User: How does a small protein grip a surface where charged side chains sit right beside nonpolar ones? The target is a head-tail adaptor protein from Acidobacteriota, possibly just one domain of it, and the binder is a 68-residue minibinder.

Target: MSEAKRKEREAEAEETRTIAGRRFRRQGGGAWVDTAYQPAQATVNVRRGSEQFRALVADTPELRSIANAFSGEVIVVWQGRAYRIR

Starting binder: QEVDFDFDFDPSEMSEEEARAQFELFLRLLTRIRRNGIPLSPERRRELRRVYEEFKRAMREFRRRRNQ

Computed backbone of the complex, before any changes:
């Protein structure tokens, strides 16, 4: 009982956060990566402050919340697409 | 005051999945510009047209490769 619970706590001691229904884990280098992201999955790269970013979040308040919750690079999986917001 | 576009990408180095996803976002950007009446200099209009043509060329090339 206690060992299984301790291992669960040790795994959760890895920095993770849940924002707008998506779970993120902090990677080396400081980026936050959606736990659903698969390394072979292509990303759409979008810089904060660009018109592409404004277009992306215009109809998607969840992605705006996620981008605002993290100050650096974040990879989020949304509706089958992986977005790298930097 | 100037609109900020981030076109730091090269379709020839993208997978088809990457290029298609980036093109979809580009098309959403164009729709937003038209809908919101965002003013564009002639230079910015030419830049958007050039990027659009680059994506169209890349999509044609991916289709050609699939048909081989």
């Amino acid at each position: 009982m206690s060992e299984a619970k301790r291992k669960e706590r040790e795994a959760e001691a890895e920095e993770t956060r849940t924002i707008a229904g998506r779970r993120f884990r902090r990677q080396g280098g400081g980026a936050w990566v959606d736990t659903a992201y698969q390394p072979a999955q292509a990303t759409v790269n979008v810089r904060r402050g660009s018109e592409q970013f404004r277009a992306l979040v215009a109809d998607t308040p969840e992605l705006r919340s996620i981008a605002n919750a993290f100050s650096g690079e974040v990879i989020v999986v949304w509706q089958g697409r992986a977005y790298r917001i930097r | 005051q100037e609109v900020d576009f981030d076109f730091d990408f090269d379709p020839s180095e993208m997978s088809e999945e990457e290029a298609r996803a980036q093109f979809e976002l580009f098309l959403r950007l164009l729709t937003r510009i038209r809908r919101n009446g965002i003013p564009l200099s002639p230079e910015r209009r030419r830049e958007l047209r050039r990027v659009y043509e680059e994506f169209k060329r890349a999509m044609r090339e991916f289709r050609r490769r699939r048909n081989q």

Model: It has to cover the nonpolar groups while leaving the charges with partners or water. Here, the binder's N-terminal loop runs past target R47, E51 and Q52, and its first helix lies across target V44, A55, L56 and R81. The structures and every effect on binding are a model's predictions, not measurements. Each design is compared with the template, the best sequence up to that point.

User: What does F5->Q do in the binder's N-terminal loop?

Model: Predicted binding is reduced. Binder F5 rests against target E51, and with glutamine the model cannot place the binder reliably. The ring may help organize the loop, and the template keeps it.

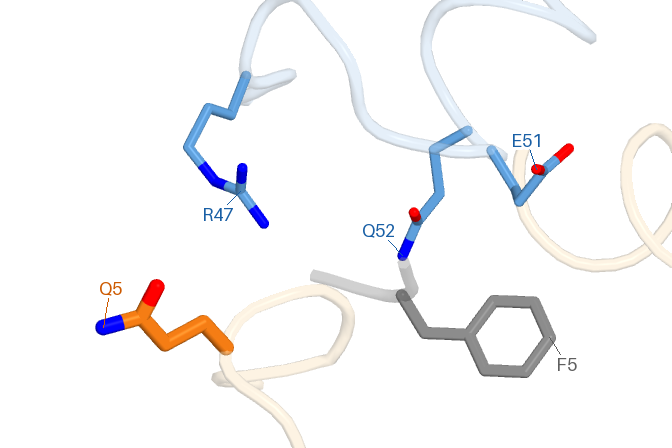
F5->Q laid onto the template's pose, with the old side chain gray, the new one orange, and target R47, E51 and Q52 blue. Here and below, any dashes link polar atoms that lie close in one sampled model; a bond that most other predictions lack is treated as absent in the text.

User: And E17->K, in the first helix?

Model: This design is less likely to bind, by the model. Binder E17 only grazes target R81, yet the lysine version has no dependable docked position. A positive charge near that arginine may be repelled. E17 stays.

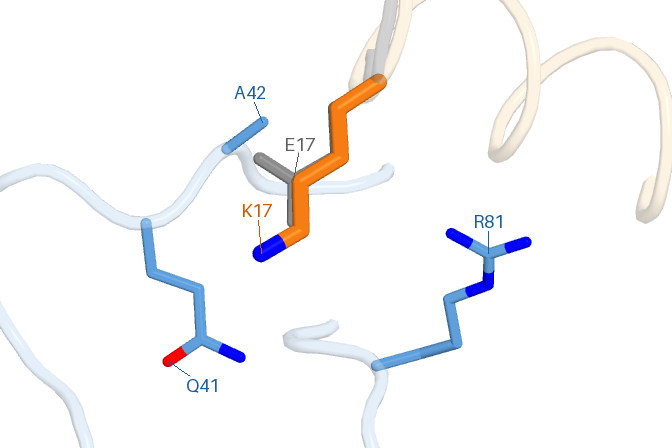
E17->K overlaid on the template's pose, with target Q41, A42 and R81.

User: What about R28->I, further along that helix?

Model: Computed binding goes up, and this becomes the template. Binder R28 hydrogen-bonds to the backbone of target L56, whereas isoleucine sits against target A55. A compact hydrophobic group seems to suit alanine's methyl group, even though binder R32 loses contact with target R54.

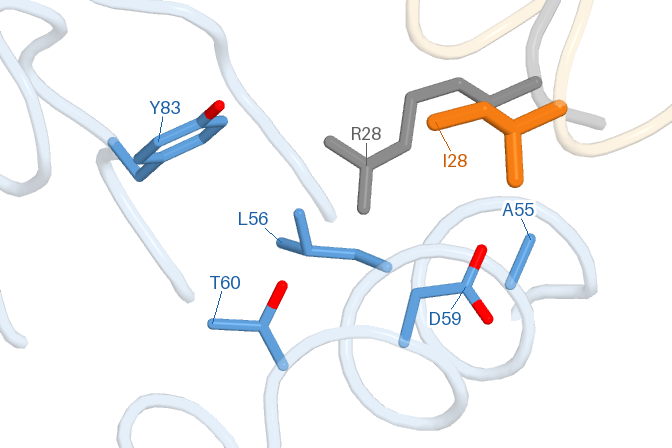
R28->I among target A55, L56, D59, T60 and Y83.

User: How does D4->S/F7->N fare in the loop?

Model: It is a poorer predicted binder and is dropped. Binder D4 has a salt bridge to target R47 and a backbone-to-backbone hydrogen bond with target E51, while serine merely brushes E51. Asparagine gives up F7's contact with target Q52, and binder D6 loses its bonds to target Q52 and R86. New contacts from binder F5, E18 and Q22 do not compensate, and neither mutation can be blamed alone.

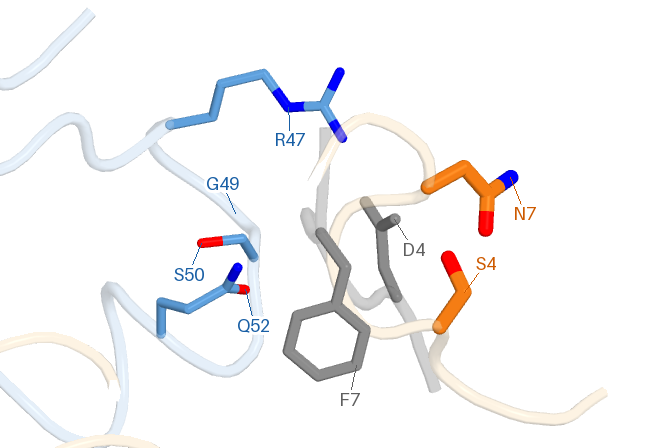
D4->S/F7->N beside target R47, G49, S50 and Q52.

User: What happens with E24->I in the first helix?

Model: Computed binding goes down sharply, so E24 stays. Isoleucine still touches target R81 but cannot replace glutamate's salt bridge, which suggests that charge pairing matters here. Binder D6, A21 and I28 also lose contacts.

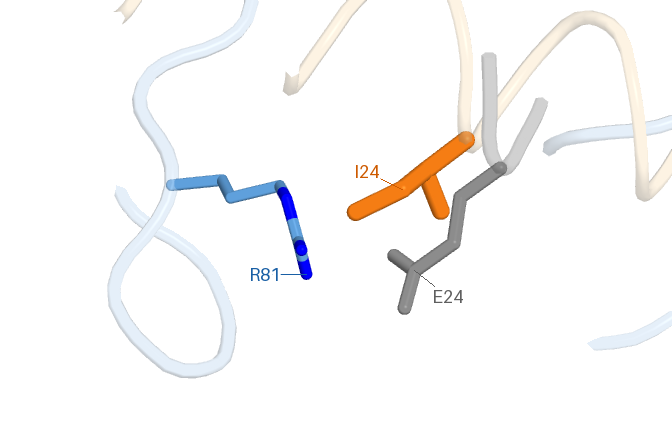
E24->I next to target R81.

User: And D6->A, back in the loop?

Model: Predicted binding is greatly reduced. Binder D6 lies against target R47, forms salt bridges with target R47 and R86, and hydrogen-bonds through its backbone to target Q52. Alanine retains only a faint touch on Q52, probably because it has no carboxylate to hold the loop by the arginines.

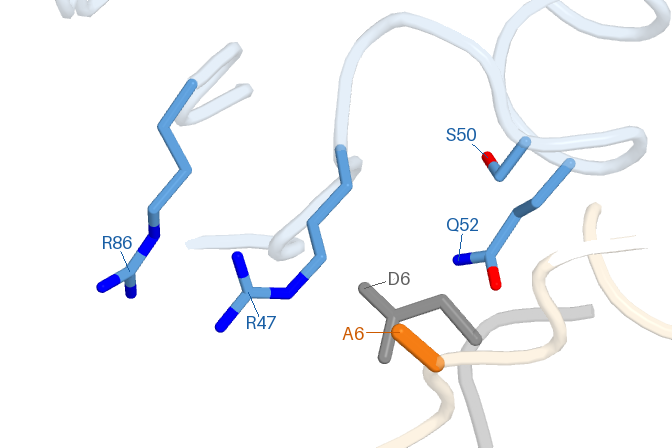
D6->A with target R47, S50, Q52 and R86.

User: What does D6->E do there?

Model: It too is a far poorer predicted binder. Glutamate keeps the charge, but the model finds no convincing complex, so its contacts cannot be read. Charge alone appears insufficient, and aspartate's shorter reach may matter. The template keeps D6.

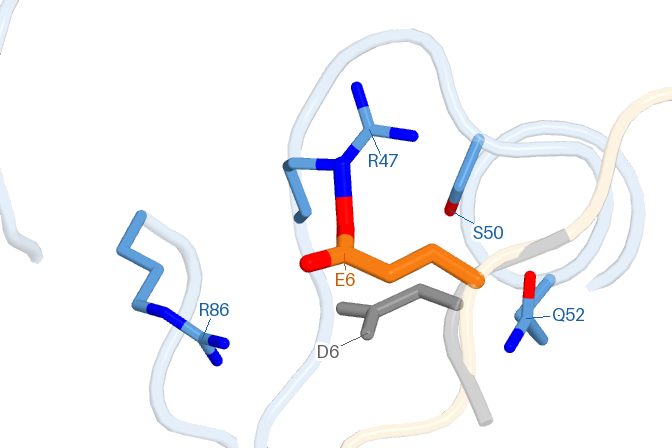
D6->E near target R47, S50, Q52 and R86.

User: How about R20->Q in the first helix?

Model: Predicted binding is improved, and Q20 joins the template. Both side chains only skim target R81, while binder E17 gains contact with target A42. Removing a positive charge near R81 plausibly eases repulsion.

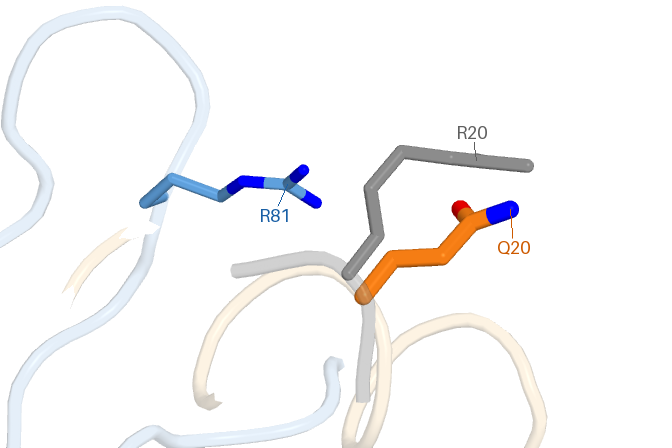
R20->Q alongside target R81.

User: What comes of F5->E/Q22->N, in the loop and first helix?

Model: The design is much less likely to bind, by the model, and is set aside. In the template, F5 leans on target E51 and Q22 lightly meets target V44 and N45, but this design has no trustworthy placement. An acid beside E51 could be unfavorable, though the two mutations' effects cannot be separated.

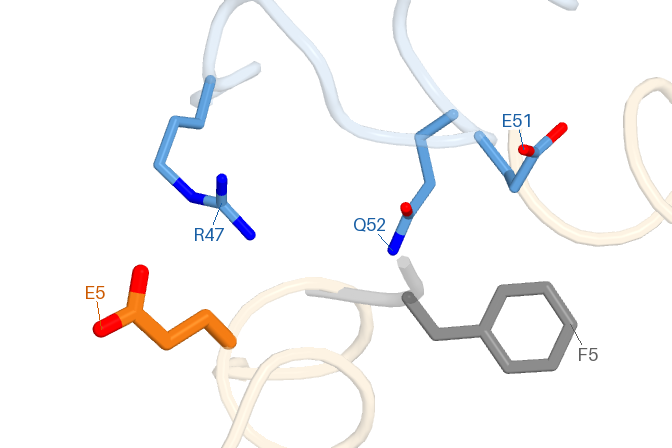
F5->E superimposed on the template's pose, with target R47, E51 and Q52.

User: And L29->Y/I38->K, in the first helix and the loop after it?

Model: Computed binding goes down, and neither is kept. Binder L29 fits against target E51, Q52 and A55, whereas tyrosine reaches only E51. Lysine loses I38's marginal touch on that same glutamate. Binder E18 gains contacts with target V44 and N45, but binder D4 loses its salt bridge and backbone bond. The larger ring may disturb the N-terminal loop, although K38 could contribute.

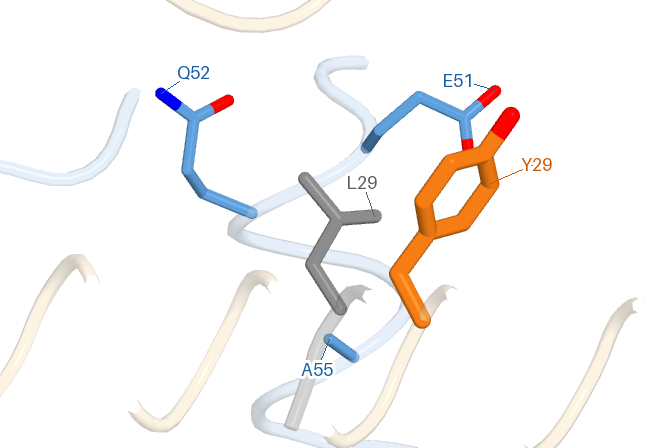
L29->Y with target E51, Q52 and A55.

User: What does A21->G do in the first helix?

Model: It gives a better predicted binder, which becomes the template. Alanine contacts target R81, while glycine hardly reaches target V44 or R81. Binder Q22 now hydrogen-bonds to the backbone of target N45 and binder L25 meets target V46, though binder E18 eases off target A42. Glycine usually costs helix stability, but losing the methyl group may let this helix settle more snugly.

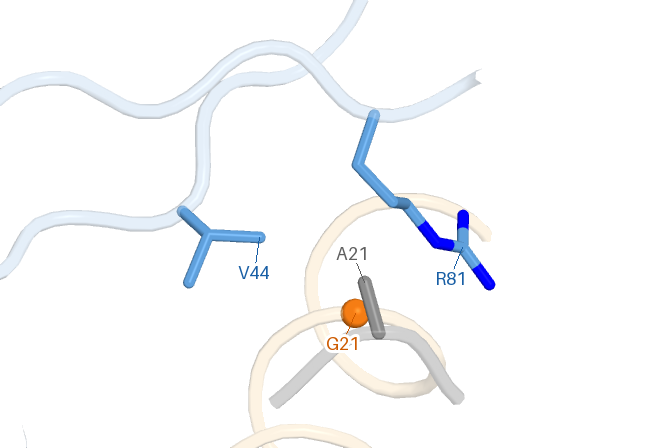
A21->G beside target V44 and R81.

User: And R46->A, in the binder's second helix?

Model: Predicted binding is essentially unchanged. Neither side chain has a lasting contact with the target, which fits that result. The template retains R46.

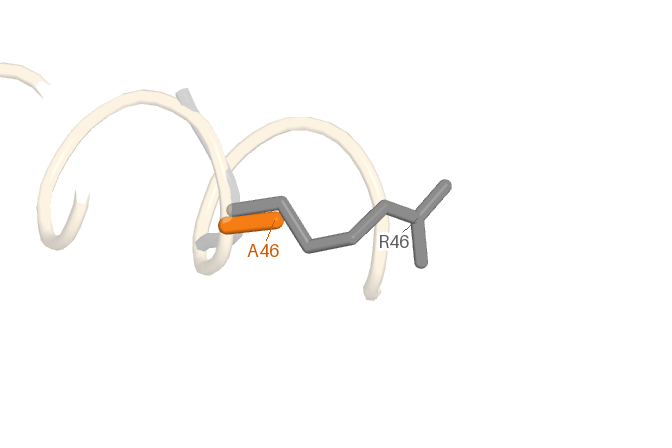
R46->A, with no target residue near enough to draw.

User: What about the loop mutation F7->L?

Model: Predicted binding is reduced, so F7 stays. Its ring lies against target Q52, which leucine scarcely reaches, and binder D6 loses its salt bridge to target R86. The ring may help position the neighboring aspartate.

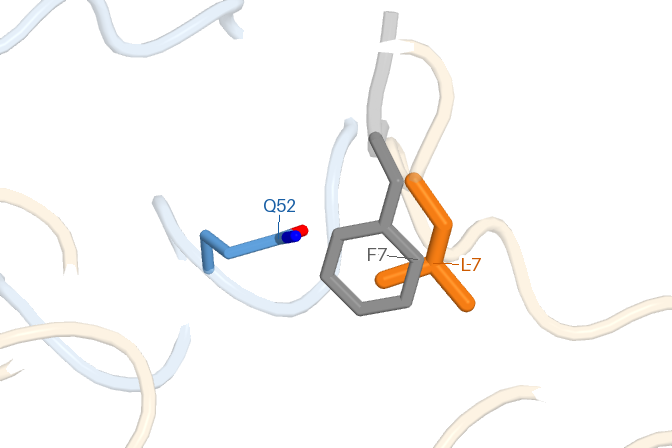
F7->L next to target Q52.

User: How does F5->W compare?

Model: It is less likely to bind than the template, by the model. Tryptophan contacts target E51 as phenylalanine does, but the bridge from binder D6 to target R86 disappears. Since glutamine also does worse, both size and ring character seem to count. F5 stays.

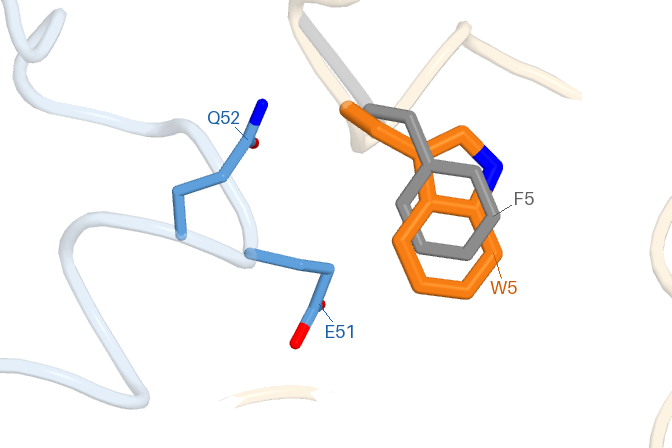
F5->W with target E51 and Q52.

User: What follows from E18->D in the first helix?

Model: Computed binding goes down steeply, and E18 is retained. Glutamate brushes target A42, T43 and N45, and aspartate only A42 and T43. Binder F7 loses target Q52, and binder E17 loses a hydrogen bond to the backbone of target A42. Reach may matter, but these light contacts do not fully explain so large a drop.

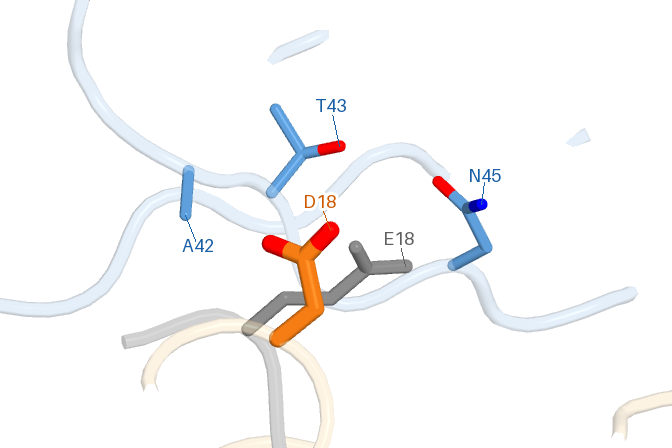
E18->D near target A42, T43 and N45.

User: And V3->A, near the start of the loop?

Model: Predicted binding stays about the same. Either residue rests on target E51, so valine's extra bulk appears unnecessary. The template still carries V3.

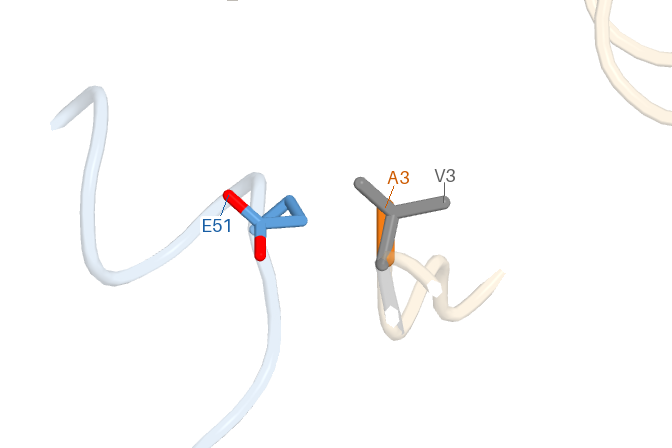
V3->A beside target E51.

User: What does D6->H do?

Model: It makes a much poorer predicted binder and is discarded. Histidine preserves the backbone hydrogen bond to target Q52 but loses the salt bridges to target R47 and R86. A new hydrogen bond from binder E18 to target N45 apparently cannot offset that.

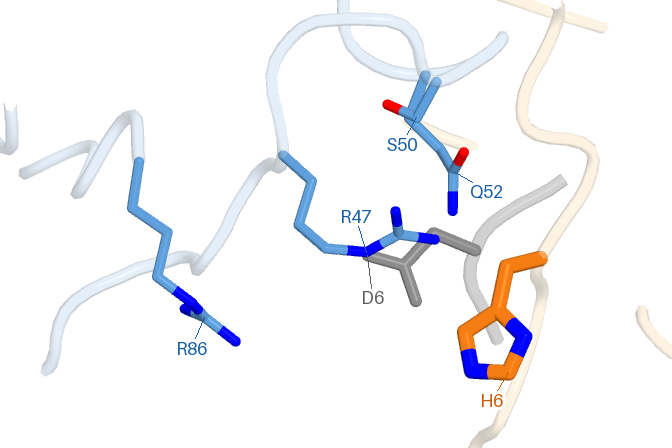
D6->H among target R47, S50, Q52 and R86.

User: And D6->Q?

Model: Computed binding goes down, though less severely than with the other replacements here. Glutamine keeps the bond to target Q52, hydrogen-bonds to the backbones of target N45 and R47, and nestles against target V46, R47 and Q52. These contacts may partly make up for the missing salt bridges, but D6 remains.

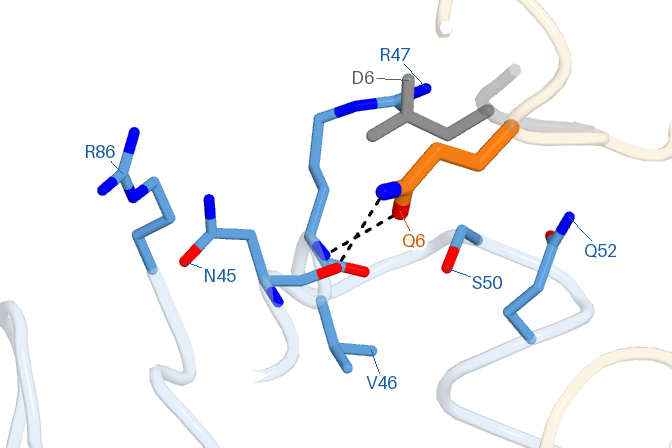
D6->Q with target N45, V46, R47, S50, Q52 and R86.

User: How about R32->H/M59->F, in the first and second helices?

Model: The design is more likely to bind, by the model, and both mutations enter the template. Binder R32 touches target A55; histidine keeps that contact and also presses against and hydrogen-bonds to target E51. Binder F7 loses target Q52, and binder E17 its hydrogen bond to target A42. Binder position 59 has no persistent target contact with either residue, so H32 is the likelier contributor, but F59 could act through the fold.

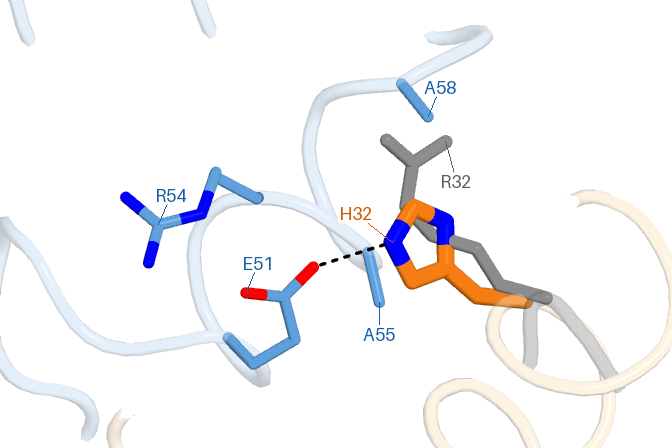
R32->H beside target E51, R54, A55 and A58.

User: Which design comes out best overall?

Model: The one carrying R20->Q/A21->G/R28->I/R32->H/M59->F. It is a far better predicted binder than the start, with a confidently modelled interface.

Its sequence: QEVDFDFDFDPSEMSEEEAQGQFELFLILLTHIRRNGIPLSPERRRELRRVYEEFKRAFREFRRRRNQ

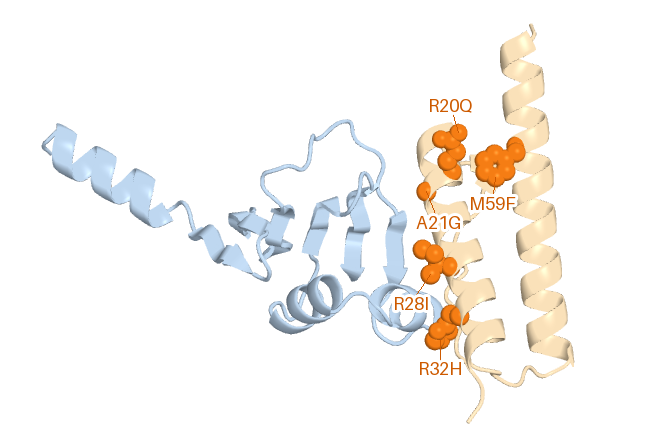
The final complex, with the target pale blue, the binder pale orange, and side chains that differ from the start as orange spheres.

User: So what does this target want from a binder?

Model: The predictions favor acids facing its arginines: binder D4 at target R47, binder D6 at target R47 and R86, and binder E24 at target R81. Position 6 prefers aspartate to every alternative tried, even glutamate, and phenylalanine is preferred on either side of it.

Along the first helix, they favor aliphatic side chains, with binder L25 on target V44, V46 and L56, and binder I28 and L29 around target A55. Polar contacts border this patch, joining binder Q22 to target N45, binder H32 to target E51, and binder R35 to target D59, though none is tested alone. Near target R81, the binder does better with neutral Q20 and tiny G21.

The changes to avoid, by the model, are positive charge at binder positions 17 and 20, shortening E18, removing the charge of E24, and replacing D6 or its aromatic neighbors.